Interviewer: The target is a glutaredoxin from the Cyanobacteriota/Melainabacteria group: MIELFMLDYCGYCQKVMEYLNIHKIPYKKIDISDKANEEALIRIGGKRQVPFIVDKEHGIEMYESKVIIEYLKTLK

The starting nanobody, numbered sequentially like the target, is: QVQLQESGGGLVQAGGSLRLSCAASGNISRIVDAGWYRQAPGKEREFVAGINSYGITGYADSVKGRFTISRDNAKNTVYLQMNSLKPEDTAVYYCAVLLPSEDSSSSVEEYWGQGTQVTVSS

Folding the sequences together gives this model.
């Protein structure tokens, strides 16, 4: 139920995806190379920055790969 | 501000080669990651190639073995060498770069070029 706004070539995004994959945390990739997804990123988060996650189940939205990974550790 | 200048596009016959360049200028500390995307008429924009800060590259399946991405950090420039071009490669090619966020150590901001037309005739 985690949505990750990302770009495939983004190194920080790759670190977040690696963590999610290794720890088998389900997530949906929102690729912002698609204009509609970029617009959604800006509307929800306020900045054209990646990585950014939305966890609606817990009411969490955040930027910063290091911050995101620390948050993901709390879900295990 | 940051400006991206794309060049190297044009018309080429099938089997030919082109080299795209993307020079980033302005208030830039460094390029973190870079990539190329393309959009053909009536299609969605698609990923072509990317290169991270360590020089590790990735390619879309449709271009593997034919296209090579590279970067020159001293010139803040990204390249796409396109060999064995096919009519299906006809598209507007966009350079994208990721720069450090001003108030962050683990986020990047995206910047896009204007696009350069590549037309491959049969």
């Amino acid at each position: 139920m985690i949505e990750l706004f990302m770009l495939d070539y983004c190194g920080y995004c790759q670190k977040v995806m690696e963590y999610l994959n290794i720890h088998k945390i389900p997530y949906k990739k929102i690729d912002i190379s698609d204009k509609a997804n970029e617009e959604a990123l800006i509307r929800i988060g306020g900045k054209r920055q990646v990585p950014f996650i939305v966890d609606k189940e817990h009411g969490i939205e955040m930027y910063e790969s290091k911050v995101i990974i620390e948050y993901l550790k709390t879900l295990k | 501000q940051v400006q991206l200048q794309e060049s190297g596009g044009g018309l080429v016959q099938a089997g030919g080669s082109l080299r795209l360049s993307c020079a980033a200028s302005g208030n830039i500390s460094r390029i973190v990651d870079a990539g190329w995307y393309r959009q053909a008429p009536g299609k969605e924009r698609e990923f072509v190639a990317g290169i991270n800060s360590y020089g590790i590259t990735g390619y879309a399946d449709s271009v593997k073995g034919r296209f090579t991405i590279s970067r020159d950090n001293a010139k803040n420039t990204v390249y796409l060498q396109m060999n064995s071009l096919k009519p299906e490669d006809t598209a507007v090619y966009y350079c994208a770069v990721l720069l450090p966020s001003e108030d962050s150590s683990s986020s990047v901001e995206e910047y896009w070029g204007q696009g350069t037309q590549v037309t491959v005739s049969s």

Designer: Every structure and change in binding here is a computer prediction, not a measurement.

Interviewer: What happens with Leu98→Arg in the binder's CDR3, where leucine rests against the target's Tyr9 and Cys10?

Designer: The variant is less likely to bind, by the model, and has no reliable pose. A long, charged side chain probably suits this nonpolar patch poorly.

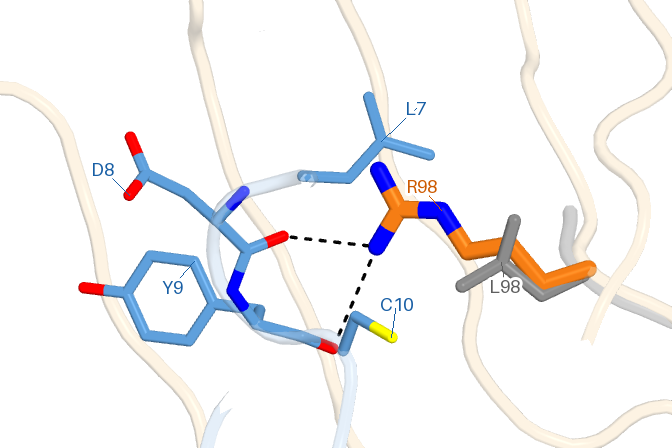
Leu98→Arg near the target's Tyr9 and Cys10, with the old side chain gray, the new one orange and target residues blue. Each close-up shows one of several predicted models, with close polar atoms joined by dashes; the discussion ignores those that don't recur across predictions.

Interviewer: And Ser106→Met? This CDR3 serine hydrogen-bonds to the target's Glu64, Ser65 and Lys66.

Designer: Predicted affinity falls, and the model cannot place the binder with confidence. Methionine lacks the hydroxyl and may be too long for this polar site.

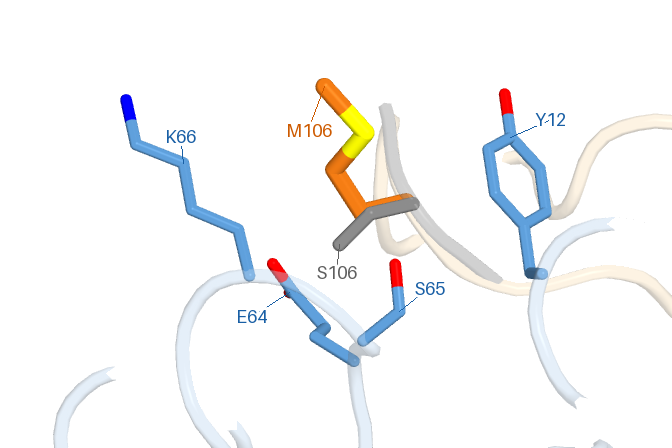
Ser106→Met near the target's Glu64, Ser65 and Lys66.

Interviewer: In CDR2, Gly58 has no consistent contact with the target. What does Gly58→Phe do?

Designer: It is predicted to bind far more tightly and becomes the baseline. The ring lies against the target's Tyr9 and Gln14, plausibly filling empty space. The binder's Arg30, Asn52 and Glu110 also gain hydrogen bonds to the target's Tyr12, Gln14 and Tyr9, respectively. Glu110 no longer sits near the target's like-charged Glu38, so the benefit may extend beyond the ring.

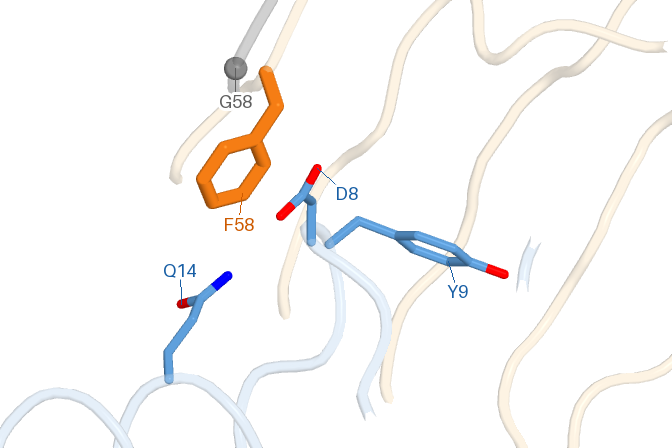
Gly58→Phe with the target's Asp8, Tyr9 and Gln14.

Interviewer: What about Ser101→Ala, where the CDR3 serine touches and hydrogen-bonds to the target's Gln49?

Designer: Predicted affinity rises, and the mutation is carried forward. Alanine still touches Gln49, and the binder's Ser106 gains a backbone hydrogen bond to the target's Glu64. The hydroxyl seems dispensable, and the loop may settle better without it.

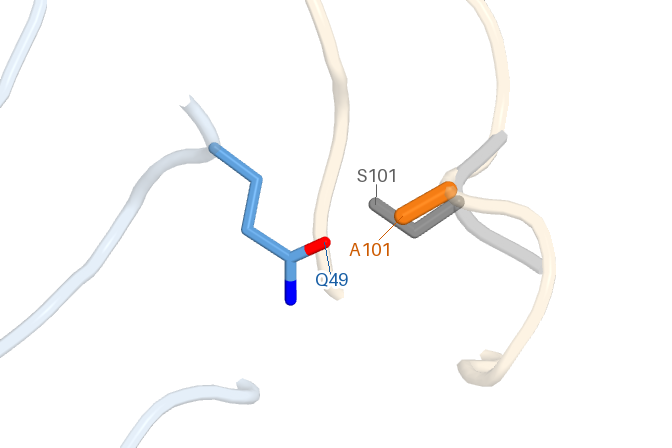
Ser101→Ala beside the target's Gln49.

Interviewer: Tyr54 in CDR2 only grazes the target's Lys15. How does Tyr54→Trp fare?

Designer: Predicted binding is about the same, so tyrosine stays. Tryptophan meets the target's Gly11 and Lys15, but extra contact at this apparent edge of the interface seems to count for little.

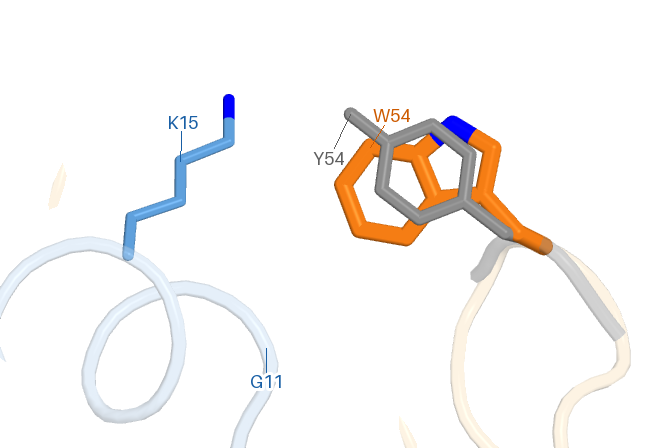
Tyr54→Trp with the target's Gly11 and Lys15.

Interviewer: And Asn52→Thr, at the CDR2 residue that hydrogen-bonds to the target's Gln14?

Designer: Predicted affinity hardly moves, and the baseline stands. Threonine loses that bond and just brushes the target's Tyr9, suggesting the bond contributes little.

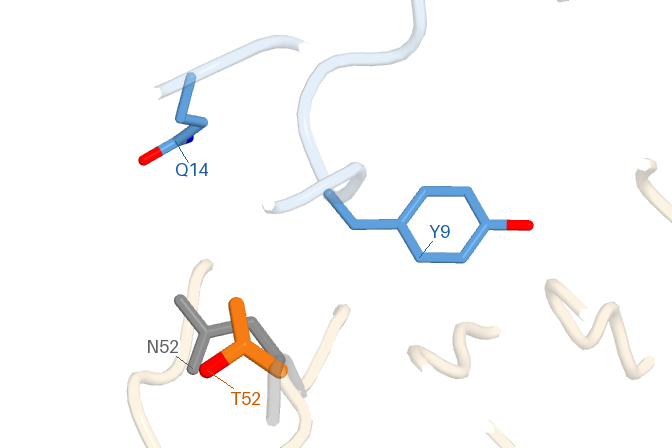
Asn52→Thr with the target's Tyr9 and Gln14.

Interviewer: What does Ser106→Lys do where the binder's serine bonds to the target's Glu64, Ser65 and Lys66?

Designer: It is predicted to bind much more weakly. Lysine touches all three and the target's Tyr12, but keeps hydrogen bonds only to Ser65. As with methionine, a long chain seems a poor substitute for a compact hydroxyl, even with an acidic neighbor available.

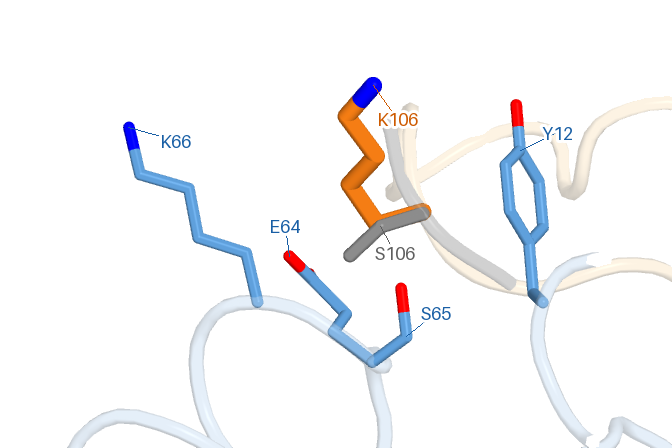
Ser106→Lys among the target's Tyr12, Glu64, Ser65 and Lys66.

Interviewer: In CDR1, Ala34 makes only glancing contact with the target's Tyr9. What about Ala34→Met?

Designer: This variant is more likely to bind, by the model, and is the new baseline. Methionine's contact with Tyr9 is just as faint, so the contacts don't explain the gain.

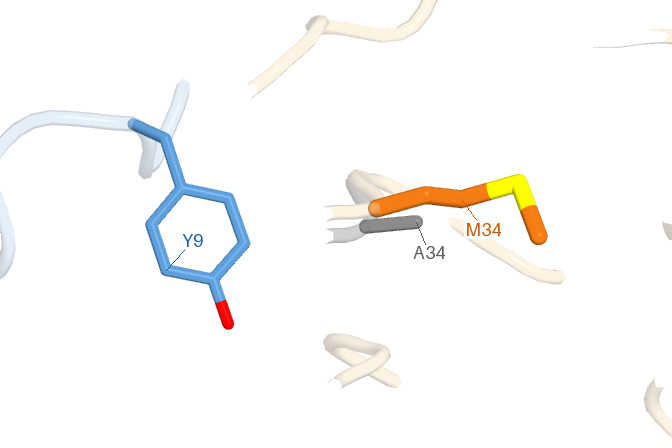
Ala34→Met near the target's Tyr9.

Interviewer: How does Leu98→Met compare with the binder's leucine against the target's Tyr9 and Cys10?

Designer: Predicted affinity falls sharply. Methionine keeps both contacts and reaches the target's Leu7, but the binder's Glu110 loses Leu7 and its Tyr37 loses the target's Ser33. Taken with arginine, this suggests that leucine's branched shape matters as well as its nonpolar character.

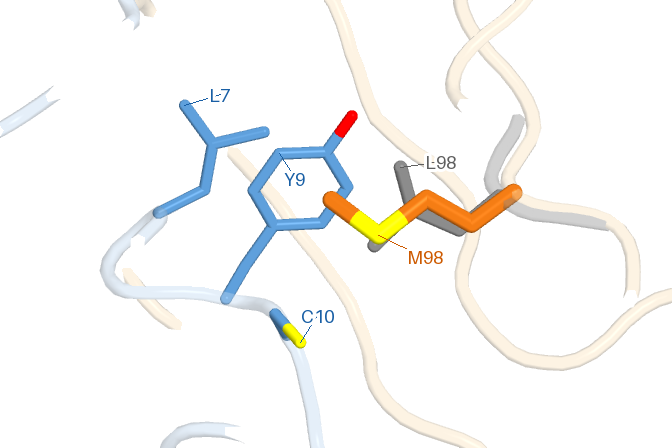
Leu98→Met with the target's Leu7, Tyr9 and Cys10.

Interviewer: Glu110 in CDR3 touches the target's Leu7, hydrogen-bonds to Tyr9 and makes a backbone hydrogen bond with Arg48. What happens with Glu110→Asp?

Designer: The variant is far less likely to bind, by the model. Aspartate forms a salt bridge with Arg48 but loses the bond to Tyr9. The binder's Phe58 also loses Tyr9, and its Arg30 stops bonding to the target's Tyr12. Glutamate's extra carbon probably provides reach that the salt bridge cannot make up for.

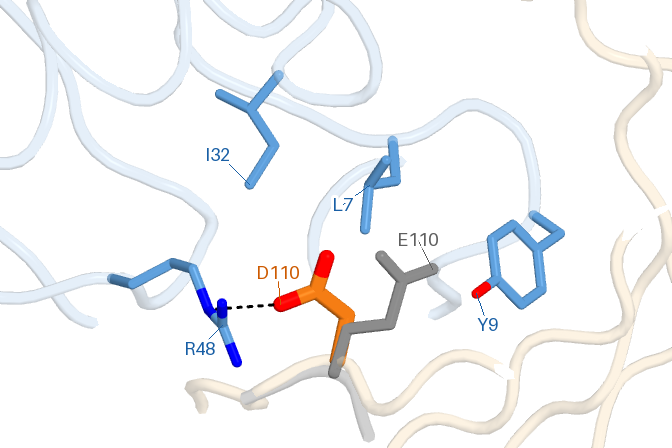
Glu110→Asp with the target's Leu7, Tyr9 and Arg48.

Interviewer: And Ser106→Thr, within the binder's hydrogen-bond network to the target's Glu64, Ser65 and Lys66?

Designer: Predicted binding is essentially unchanged, so serine remains. Threonine keeps bonds to the backbone of Ser65 and Lys66, loses those to Glu64 and touches the target's Tyr12. Being small and carrying a hydroxyl likely lets it serve where methionine and lysine do not.

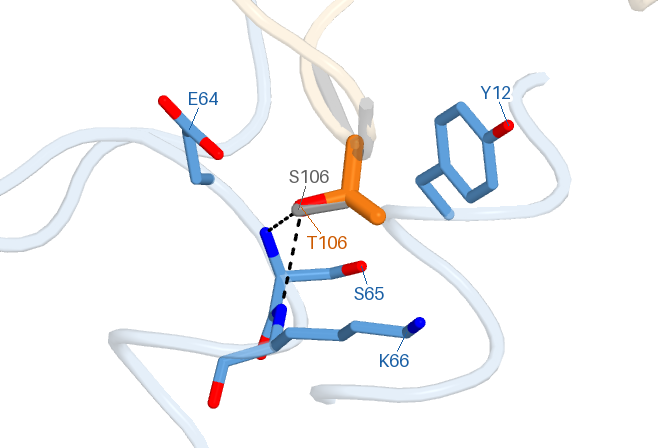
Ser106→Thr among the target's Tyr12, Glu64, Ser65 and Lys66.

Interviewer: The binder's Phe58 lies against the target's Tyr9 and Gln14. What does Phe58→Met do?

Designer: Predicted affinity holds level, and phenylalanine stays. Methionine keeps Tyr9 and trades Gln14 for the target's Asp8. The position seems to need hydrophobic bulk, though not necessarily a ring.

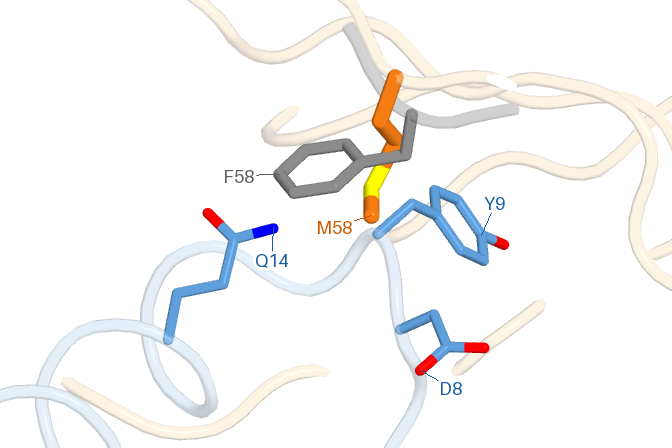
Phe58→Met with the target's Asp8, Tyr9 and Gln14.

Interviewer: What about Ser105→Pro? This CDR3 serine has a backbone hydrogen bond with the target's Tyr12.

Designer: It is predicted to bind more tightly and joins the baseline. Proline only skims the target's Tyr12 and Glu64, but its neighbors change partners. The binder's Asp103 gains a salt bridge to the target's Lys47 and a hydrogen bond to Gln49, while the binder's Ser104 switches its bond from Glu64 to Gln49. Proline may hold the loop in a favorable shape, outweighing lost contacts such as the binder's Tyr37 with the target's Tyr9.

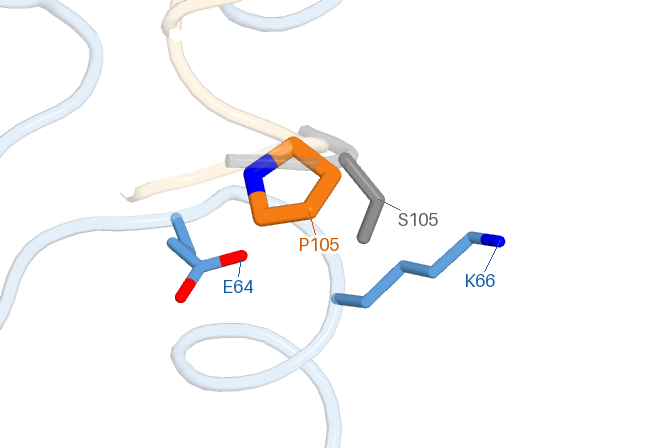
Ser105→Pro near the target's Glu64 and Lys66.

Interviewer: Gly35 in CDR1 lightly touches the target's Tyr9. How does Gly35→Asp fare?

Designer: Predicted affinity drops steeply, and no dependable pose emerges. There may be no room for a side chain here, or burying a charge beside Tyr9 may cost too much.

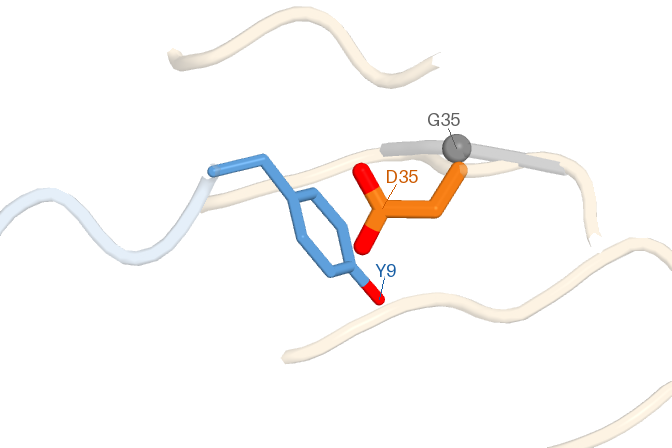
Gly35→Asp, laid onto the earlier design's pose, near the target's Tyr9.

Interviewer: And Asp33→Leu? That CDR1 aspartate touches the target's Tyr9 and Cys10 and hydrogen-bonds to the backbone of Gly11.

Designer: By the model, it is much less likely to bind, and its placement is uncertain. Leucine is similar in size but its side chain cannot accept a hydrogen bond, so the link to Gly11 is probably an anchor.

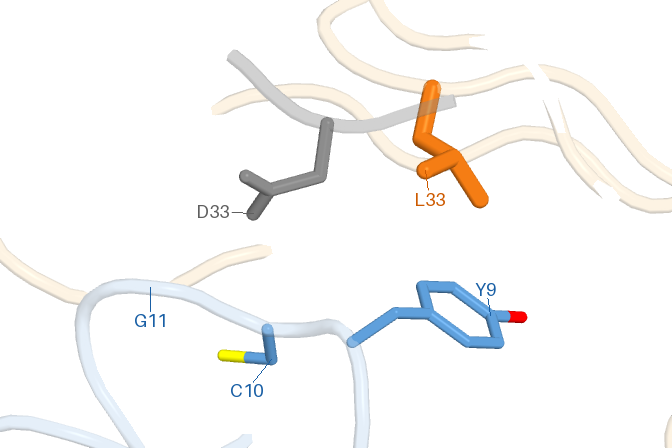
Asp33→Leu with the target's Tyr9, Cys10 and Gly11.

Interviewer: What does Tyr54→Met do, where the binder's tyrosine grazes the target's Lys15?

Designer: Predicted binding stays about level, and so tyrosine is kept. Methionine makes no lasting target contact. Since neither adding contact nor removing it matters much, this position looks peripheral.

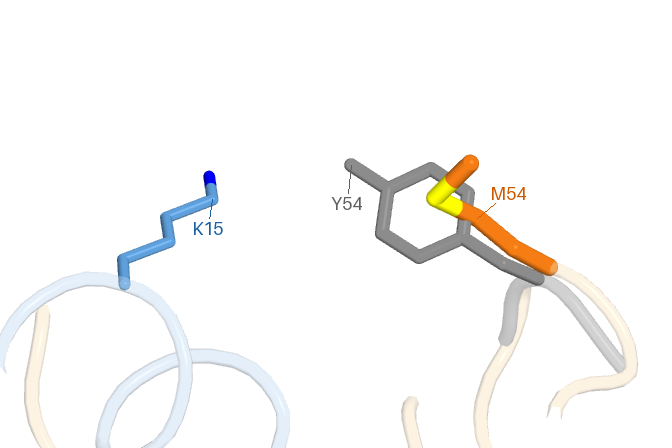
Tyr54→Met near the target's Lys15.

Interviewer: Ser107 in CDR3 touches the target's Glu64 and hydrogen-bonds to its backbone. What happens with Ser107→Gln?

Designer: The variant is predicted to bind more weakly. Glutamine keeps that bond, adds one to the target's Gln49 and reaches Val50 and Tyr63. However, the binder's Ala101 loses Gln49, and its Asp103 loses both Gln49 and the target's Lys47. The larger side chain seems to gain contacts at its neighbors' expense.

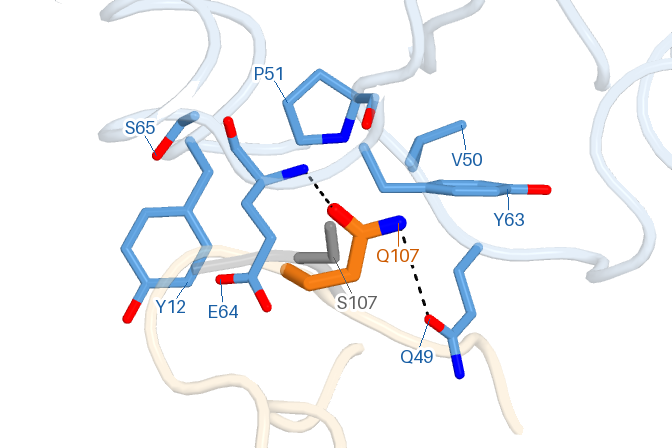
Ser107→Gln with the target's Gln49, Val50, Tyr63 and Glu64.

Interviewer: And Phe58→Tyr, where the binder's ring now meets the target's Asp8, Tyr9 and Gln14?

Designer: There is no real change in predicted affinity, and the baseline stands. Tyrosine touches the same residues and its hydroxyl finds no partner on the target, consistent with bulk being what counts.

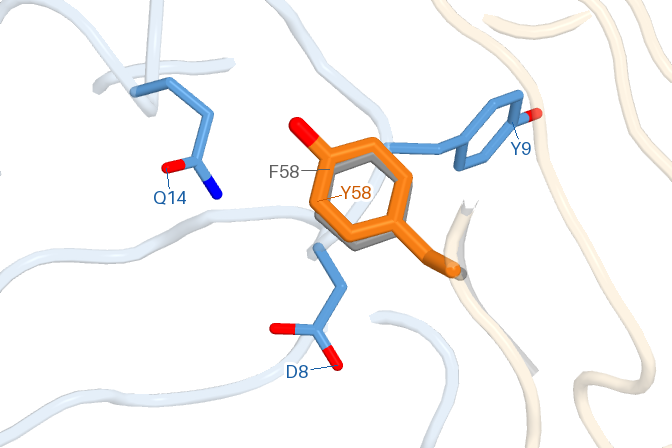
Phe58→Tyr with the target's Asp8, Tyr9 and Gln14.

Interviewer: What about Ser107→Leu, at the binder serine bonded to the backbone of the target's Glu64?

Designer: Predicted affinity falls a long way. Leucine touches the target's Gln49, Val50, Tyr63 and Glu64 but loses the hydrogen bond. The binder's Asp103 again loses its target partners, and its Ser104 switches from Gln49 back to Glu64. Bulk probably disturbs the loop, as with glutamine, and the missing bond may explain the larger drop.

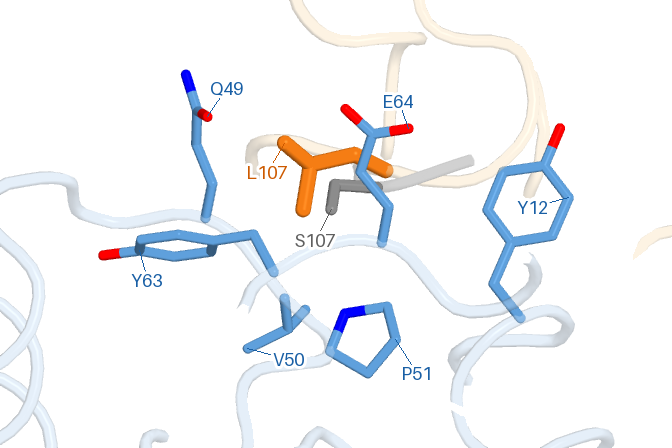
Ser107→Leu with the target's Gln49, Val50, Tyr63 and Glu64.

Interviewer: Which design comes out best overall?

Designer: The one carrying Ala34→Met, Gly58→Phe, Ser101→Ala and Ser105→Pro. It is predicted to bind far more tightly than the start, with a confidently modelled interface: QVQLQESGGGLVQAGGSLRLSCAASGNISRIVDMGWYRQAPGKEREFVAGINSYGITFYADSVKGRFTISRDNAKNTVYLQMNSLKPEDTAVYYCAVLLPAEDSPSSVEEYWGQGTQVTVSS

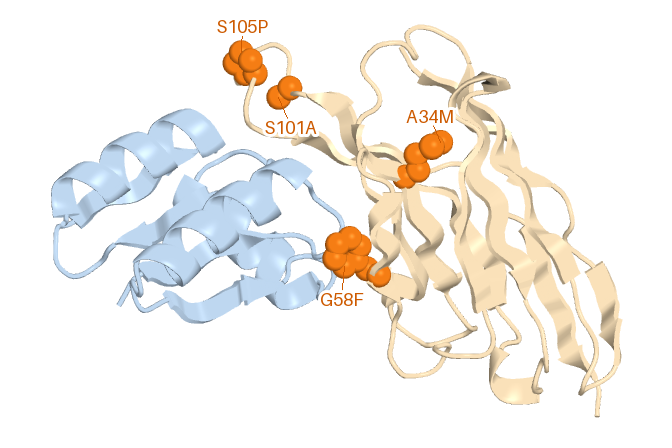
The final complex, with the target pale blue, the binder pale orange and side chains that differ from the start as orange spheres.

Interviewer: So what does this target want from a binder?

Designer: Around the target's Tyr9, Cys10 and Gly11, the predictions favor a close fit from the binder: a hydrogen-bonding aspartate at 33, glycine at 35, leucine at 98, a glutamate at 110 long enough to reach Tyr9, and hydrophobic bulk at 58, whether phenylalanine, tyrosine or methionine. Methionine at 34 helps for reasons that remain unclear.

Along the target's Glu64 to Lys66, they favor small hydroxyl residues on the binder: serine or threonine at 106 and serine at 107. Alanine at 101 and proline at 105 appear to suit a loop that brings the binder's Asp103 to the target's Lys47 and Gln49. The binder's Val108 pairs backbones with the target's Val50, though no variant tests it, while binder positions 52 and 54 tolerate the changes tried.

The predictions argue against large side chains at the binder's 106 and 107, a charge at 35, long flexible chains at 98, a shorter acid at 110 and a nonpolar residue at 33. Added contacts appear to be a poor trade when they displace the polar ones holding CDR3 in place.